An arginine sits among the hydrophobic and small polar side chains of a mostly helical site on the target, an acyl carrier protein from Bacillaceae. The binder was a nanobody (VHH), with residues numbered sequentially along each chain. All structures and binding effects were computed rather than measured, and may be mistaken.

Target sequence: MITSVQQSIIEVVAEILECEEQELSMGYRKEENDEWDSVNTLRMFTSIEAEFNVRLSMEQFLNVETIQDIVSLIEAEKHDH

Starting nanobody, the first baseline: EVQLVESGGGLVKPGGSLRLSCAASGFQGHAMPMAWFRQAPGKEREFVSAIPINYEYYYADSVKGRFTISRDNAKNSLYLQMNSLRAEDTAVYYCARYHSDPAQHMFHSKPYWGQGTLVTVSS

The predicted pose of the binder on its target:
């Protein structure tokens, strides 16, 4: 069972990391992919802020470890609006 | 054509200061995220500082209190004021402009990069 937020995040992450969506899951860790570095993390940040029309903490986003961490940040912002 | 040109690098002693500039051309009218990254020899490119869309300036822990990022939209320029420089700040410094406009289907694309400016902090 995957939400529309989870699916959208998987699509963004897969595109930026240049990997297949099937390789990704909520528990996928940043350390599993050398391409998930600070440059690409900021690409994810700007893409996600634009796509979801949210304003996220850059400090929190740069410190995420898993895809679930990203999803949780977005879901927290959507509850506040 | 989009171009970013860094300048202001050089040789400086520890404790010294430098001001980096990034002159941008080929884009107008958008408040877009911009950032500074740096790359020391043999290391991956490392985040330094960013001005996101909401203008809440952010700094890597290693530079907080010493570096100040700023932007002059009238001049299409990004700046990095670097004070209290240390040997570990030695790197090529790059400015970057990120995509964040969902109306342009390029917002997942790689950022625009400058060619970099070398900062050497040495006795």

## Variant 1: H99→T + H108→R

In the binder's CDR3, the H99 backbone hydrogen-bonded to target T46, while H108 contacted target V12, E15 and R43. The pair underperformed in silico. No reliable pose emerged to show which replacement mattered.

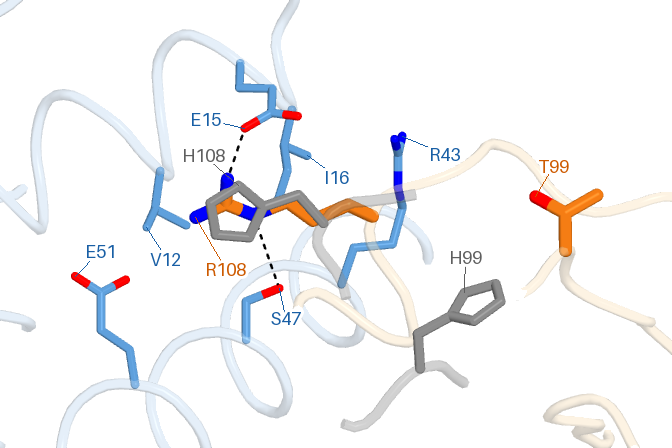
H99→T + H108→R near target E15, R43 and S47, with old side chains gray, new ones orange and target residues blue. Throughout, dashed lines are the polar contacts of just the one model drawn; the text follows the consensus of the predictions, so the two can differ.

## Variant 2: Y58→N + H99→L + F107→L

Y58 in CDR2 lay against target M58 and E59, and the H99 and F107 backbones bonded to target T46 and S47, respectively. Computed binding fell sharply. The pose was uncertain, but removing three rings may have cost packing surface.

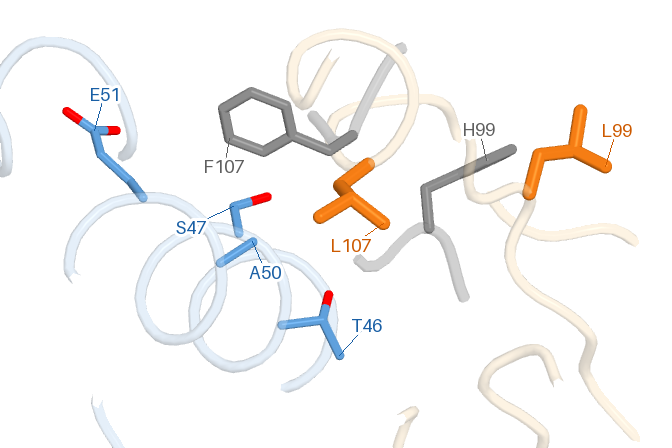
H99→L + F107→L near target T46, S47 and A50.

## Variant 3: P33→N + Y98→N + S100→P

P33 in CDR1 rested on target T46, and S100 grazed target T46 and A50. Y98 in CDR3 covered target L42, R43 and T46 and hydrogen-bonded to the V39 backbone. The calculation strongly disfavored this variant and could not place it confidently. Losing the tyrosine was one plausible cause.

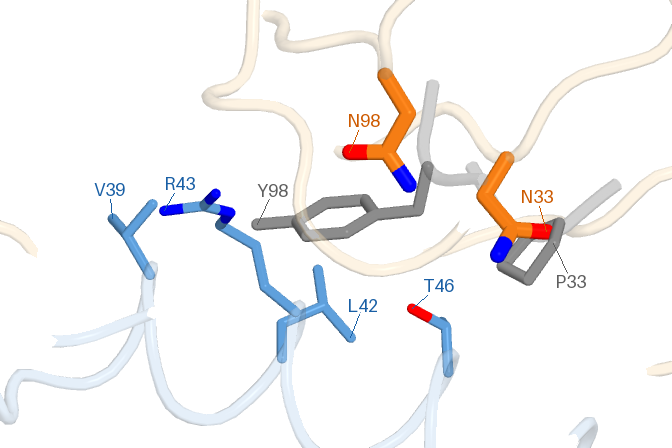
P33→N + Y98→N near target V39, L42, R43 and T46.

## Variant 4: G29→L

G29 in CDR1 had no stable target contact. Leucine outperformed it in silico and entered the baseline. It made no stable contact either, so the effect was presumably indirect, perhaps through a less flexible loop. Among other changes, binder E56 reached target R55, and Y98 moved its hydrogen bond from target V39 to T46.

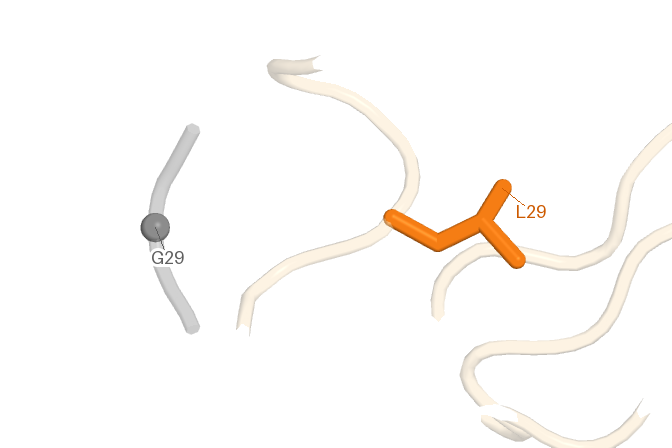
G29→L, with the old binder laid onto the new pose and no target residue close enough to draw.

## Variant 5: H99→T

In the new baseline, H99 leaned on target R43 and T46 and hydrogen-bonded to S47. The variant was inferior by the score. Threonine only brushed target T46, probably being too short to cover the same patch.

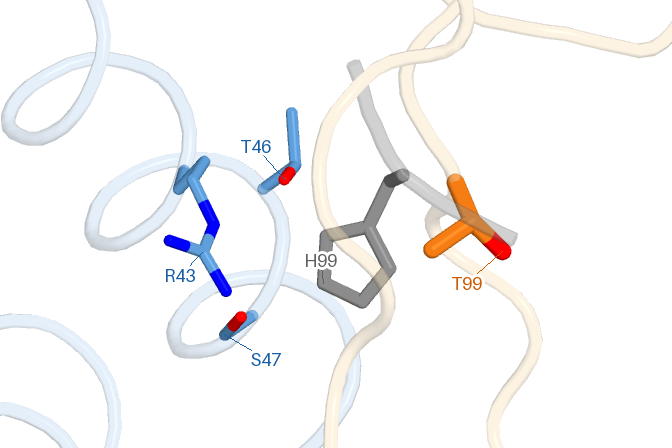
H99→T near target R43, T46 and S47.

## Variant 6: Y98→H

Y98 lay across target L42 and R43, with hydrogen bonds to R43 and T46. By the model, histidine made binding far less likely, and no dependable pose resulted. This lone replacement suggested that a smaller, more polar ring could not supply tyrosine's reach and packing.

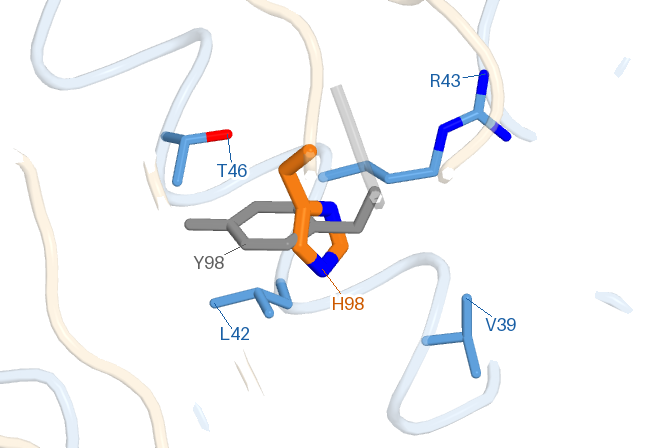
Y98→H near target V39, L42, R43 and T46.

## Variant 7: Y98→A + F107→Y

Y98 engaged target L42, R43 and T46, while F107 touched target E15. Computed binding dropped steeply, leaving the pose unresolved. Removal of the ring at 98 was the likelier cause, though it was not isolated.

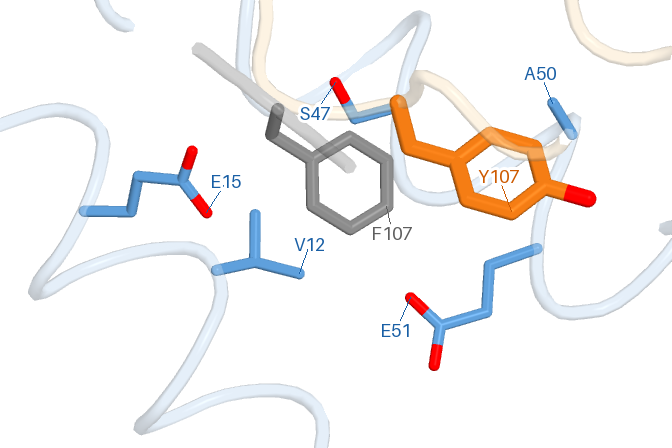
F107→Y near target V12, E15 and S47.

## Variant 8: H108→G

H108 only skimmed target E15 in this baseline. The variant was about level by the score and was not kept. Glycine grazed target E15 and R43, suggesting that the histidine ring had contributed little here.

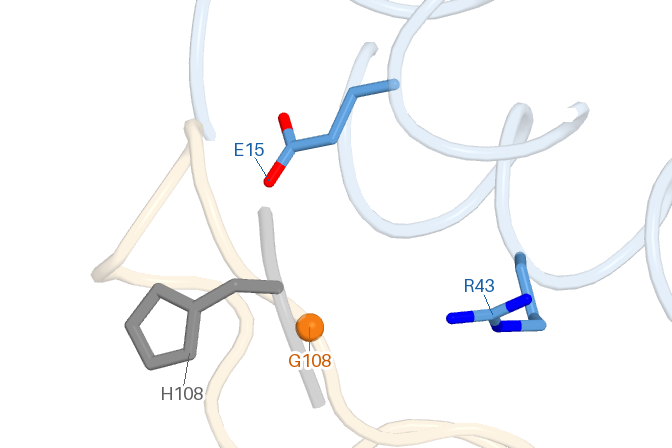
H108→G near target E15 and R43.

## Variant 9: P33→L + M106→R

P33 made slight contact with target T46, as M106 in CDR3 did with target E15. The calculation favored the pair, which became the baseline. In a shifted pose, L33 nestled against target L42, F45, T46 and M58, while R106 had no steady partner. Filling that largely hydrophobic patch probably helped, although neither replacement was tested alone.

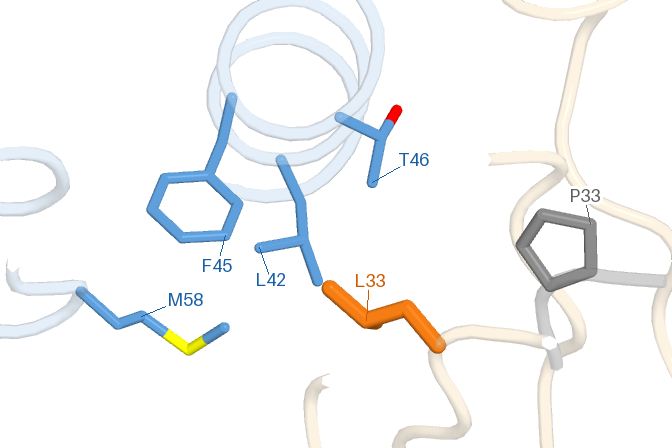
P33→L near target L42, F45, T46 and M58.

## Variant 10: S109→T

S109 in CDR3 had a backbone hydrogen bond with target R43. Computed binding hardly moved, and the baseline stayed. Threonine kept that bond and added another to R43, perhaps gaining little because water competes for such partners.

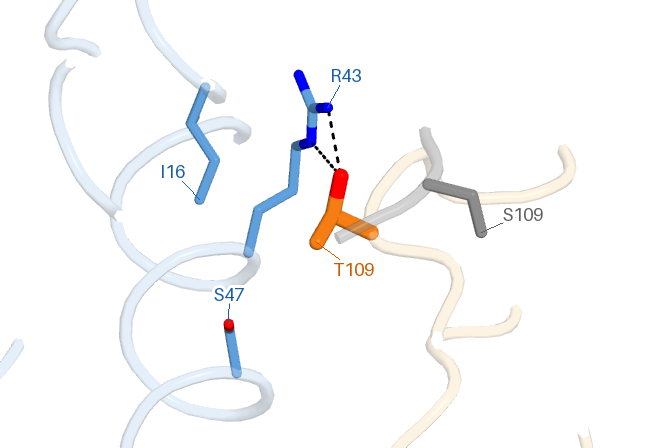
S109→T near target I16, R43 and S47.

## Variant 11: N54→P + E56→H

In CDR2, N54 rested against target R55, whereas E56 now lacked a lasting contact. This variant underperformed in silico. Neither new residue held on to the target, and binder S100 lost target T46. Proline may have bent the loop away from R55.

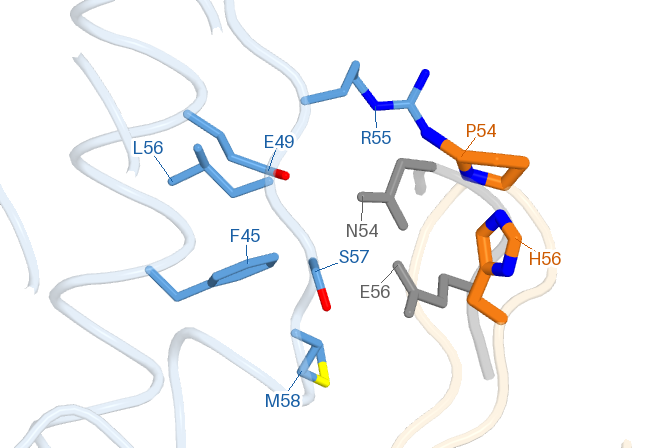
N54→P + E56→H near target R55, S57 and M58.

## Variant 12: S100→L

S100 in CDR3 sat against target T46. With leucine, computed binding went down. The T46 contact persisted and binder Y55 gained a hydrogen bond to target R55, so the contacts did not explain the decline.

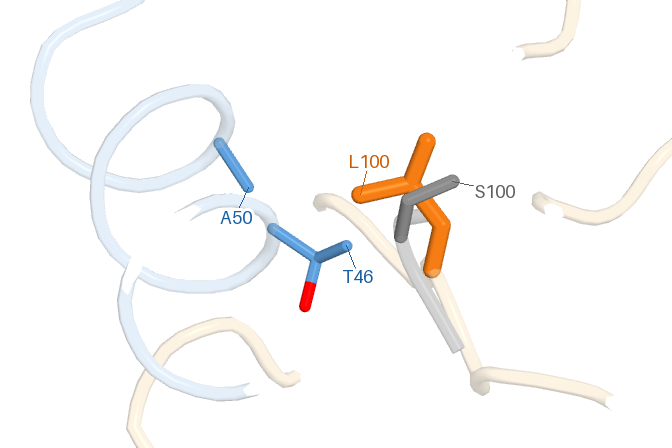
S100→L near target T46 and A50.

## Variant 13: L33→Y + F107→Y

L33 touched target L42, F45, T46 and M58, while F107 had no stable contact. The model rated the variant less likely to bind. Y33 kept only T46 of those four and hydrogen-bonded to target E49. Tyrosine may have been too large or polar for the hydrophobic patch, though F107→Y could also have contributed.

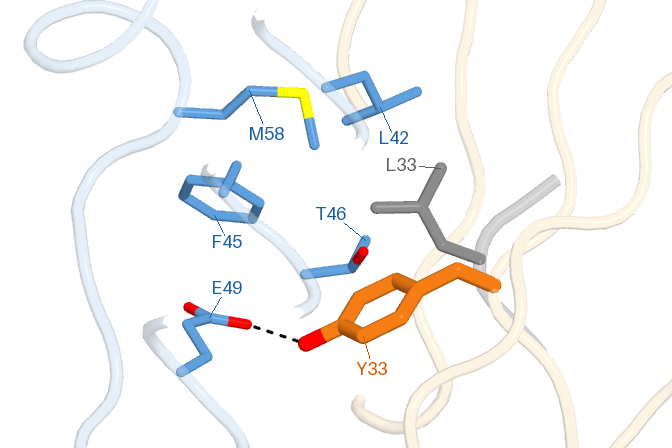
L33→Y near target L42, F45, T46, E49 and M58.

## Variant 14: P52→S + A103→S + H108→N

P52 in CDR2 touched target M58, and A103 in CDR3 had no steady partner. H108 now contacted target V12, E15, R43 and S47. Superior by the score, this variant became the baseline. S52 retained target M58, while S103 and N108 made no lasting contact. Binder I53 reached target R55, E56 bonded to the target M58 backbone, and framework F47 moved from target L62 to S38. Removing proline may have let CDR2 settle more closely, but the three effects were not separated.

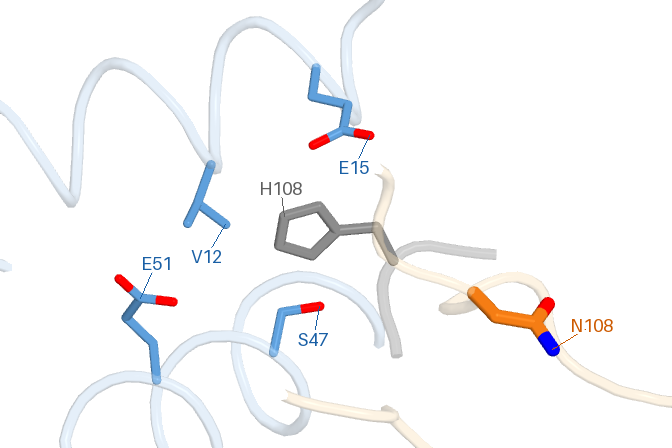
H108→N near target V12, E15 and S47.

## Variant 15: S100→R + R106→S + F107→I

S100 touched target T46, while R106 and the F107 backbone engaged target E15. The calculation showed no clear preference, so the baseline stood. R100 reached target E49 and A50 but approached the like charge of target R55, and S106 and I107 barely met E15. Gains and losses may have cancelled.

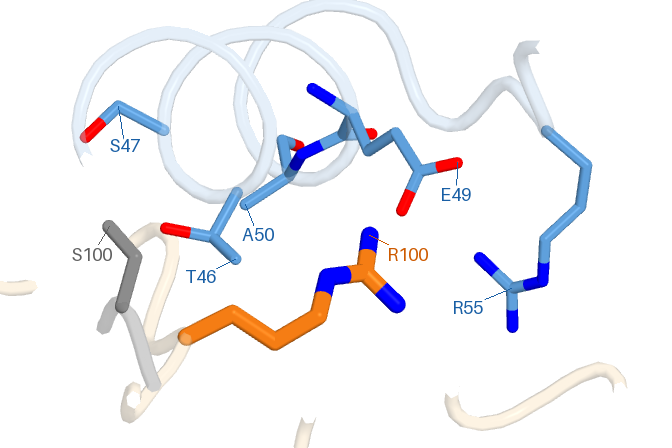
S100→R near target T46, E49, A50 and R55.

## Variant 16: E56→S + Y98→I

E56 hydrogen-bonded to target S57 and the backbone of M58 and E59, despite the nearby E59 charge. Y98 lay on target L42 and R43 and bonded to the V39 backbone. The variant underperformed badly in silico. The pose shifted, with I98 keeping the packing but not the bond, and S56 bonding to target R55 instead. Losing polar anchors in both loops probably contributed.

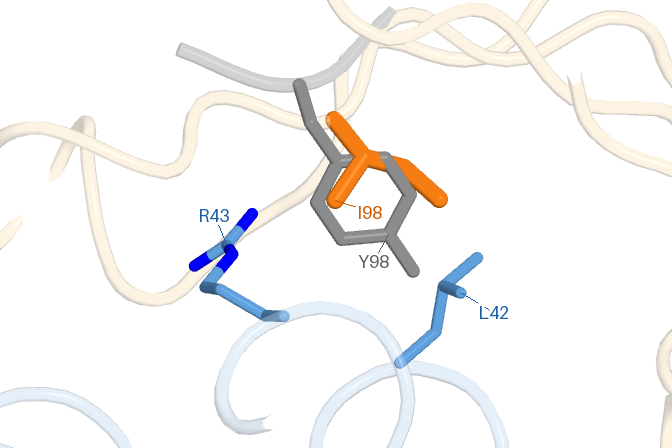
Y98→I near target L42 and R43, with the old binder laid onto the new pose.

## Variant 17: Y98→A + P102→R + F107→Y

Along CDR3, Y98 contacted target V39, L42 and R43, P102 touched target A50, and the F107 backbone bonded to target E15. The result was far inferior by the score. In an altered pose, A98 still met L42 and R43 but lost V39, R102 only grazed E15, and Y107 had no steady contact. The missing Y98 ring and hydroxyl were again a likely cause.

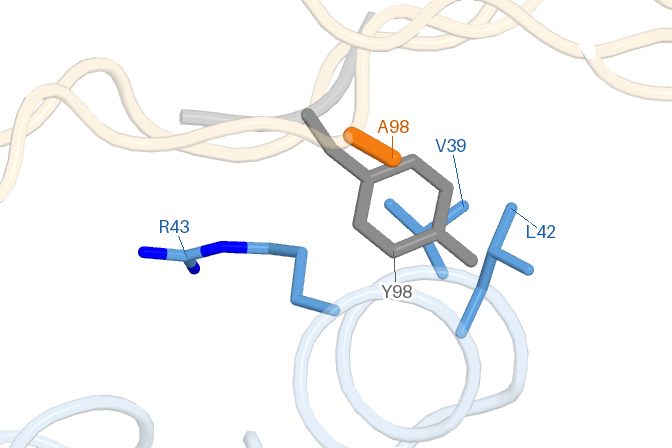
Y98→A near target V39, L42 and R43, with the old binder laid onto the new pose.

## Variant 18: N54→D

N54 lay against target R55. Computed binding was essentially unchanged, and the replacement was not kept. Aspartate added a salt bridge to R55, possibly offset by the cost of stripping water from both charges.

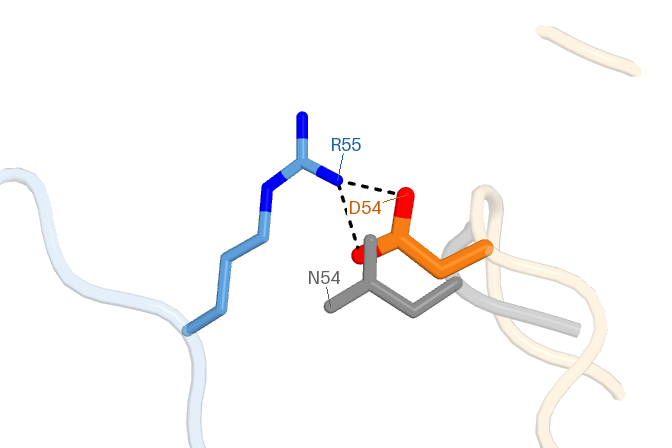
N54→D near target R55.

## What the target wants

Variant 14 was the best overall, far outperforming the start in silico with a confidently predicted interface. It carried G29→L + P33→L + P52→S + A103→S + M106→R + H108→N.

Final sequence: EVQLVESGGGLVKPGGSLRLSCAASGFQLHAMLMAWFRQAPGKEREFVSAISINYEYYYADSVKGRFTISRDNAKNSLYLQMNSLRAEDTAVYYCARYHSDPSQHRFNSKPYWGQGTLVTVSS

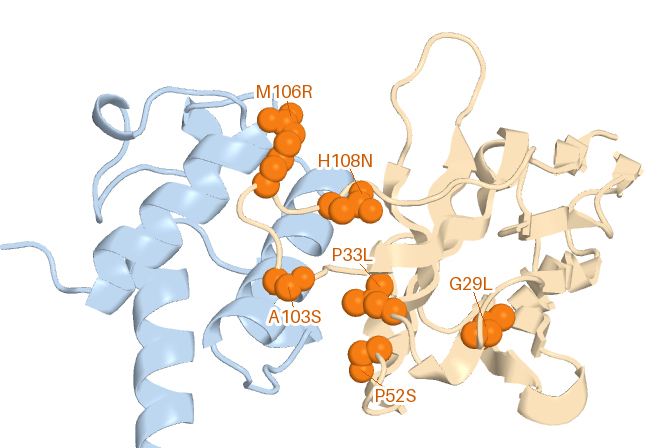
The final complex, with the target pale blue, the binder pale orange and side chains that differ from the start as orange spheres.

The predictions favored tyrosine at binder position 98, spanning target L42 and R43 with a hydrogen bond to V39. They also appeared to favor a medium aliphatic side chain at 33, against target L42, F45, T46 and M58. Framework aromatics F37, F47 and W113 covered target S38, V39 and L42. CDR2, with a small S52, asparagine or aspartate at 54 and a hydrogen-bonding E56, followed the target from R55 to E59. Leucine was preferred to glycine at 29, away from the interface.

The calculation strongly disfavored every variant lacking Y98. It also disfavored threonine at 99, leucine at 100, and combinations containing tyrosine at 33 or proline at 54. Position 108 could accept smaller residues, while an extra polar bond at 54 or 109 brought no clear predicted gain.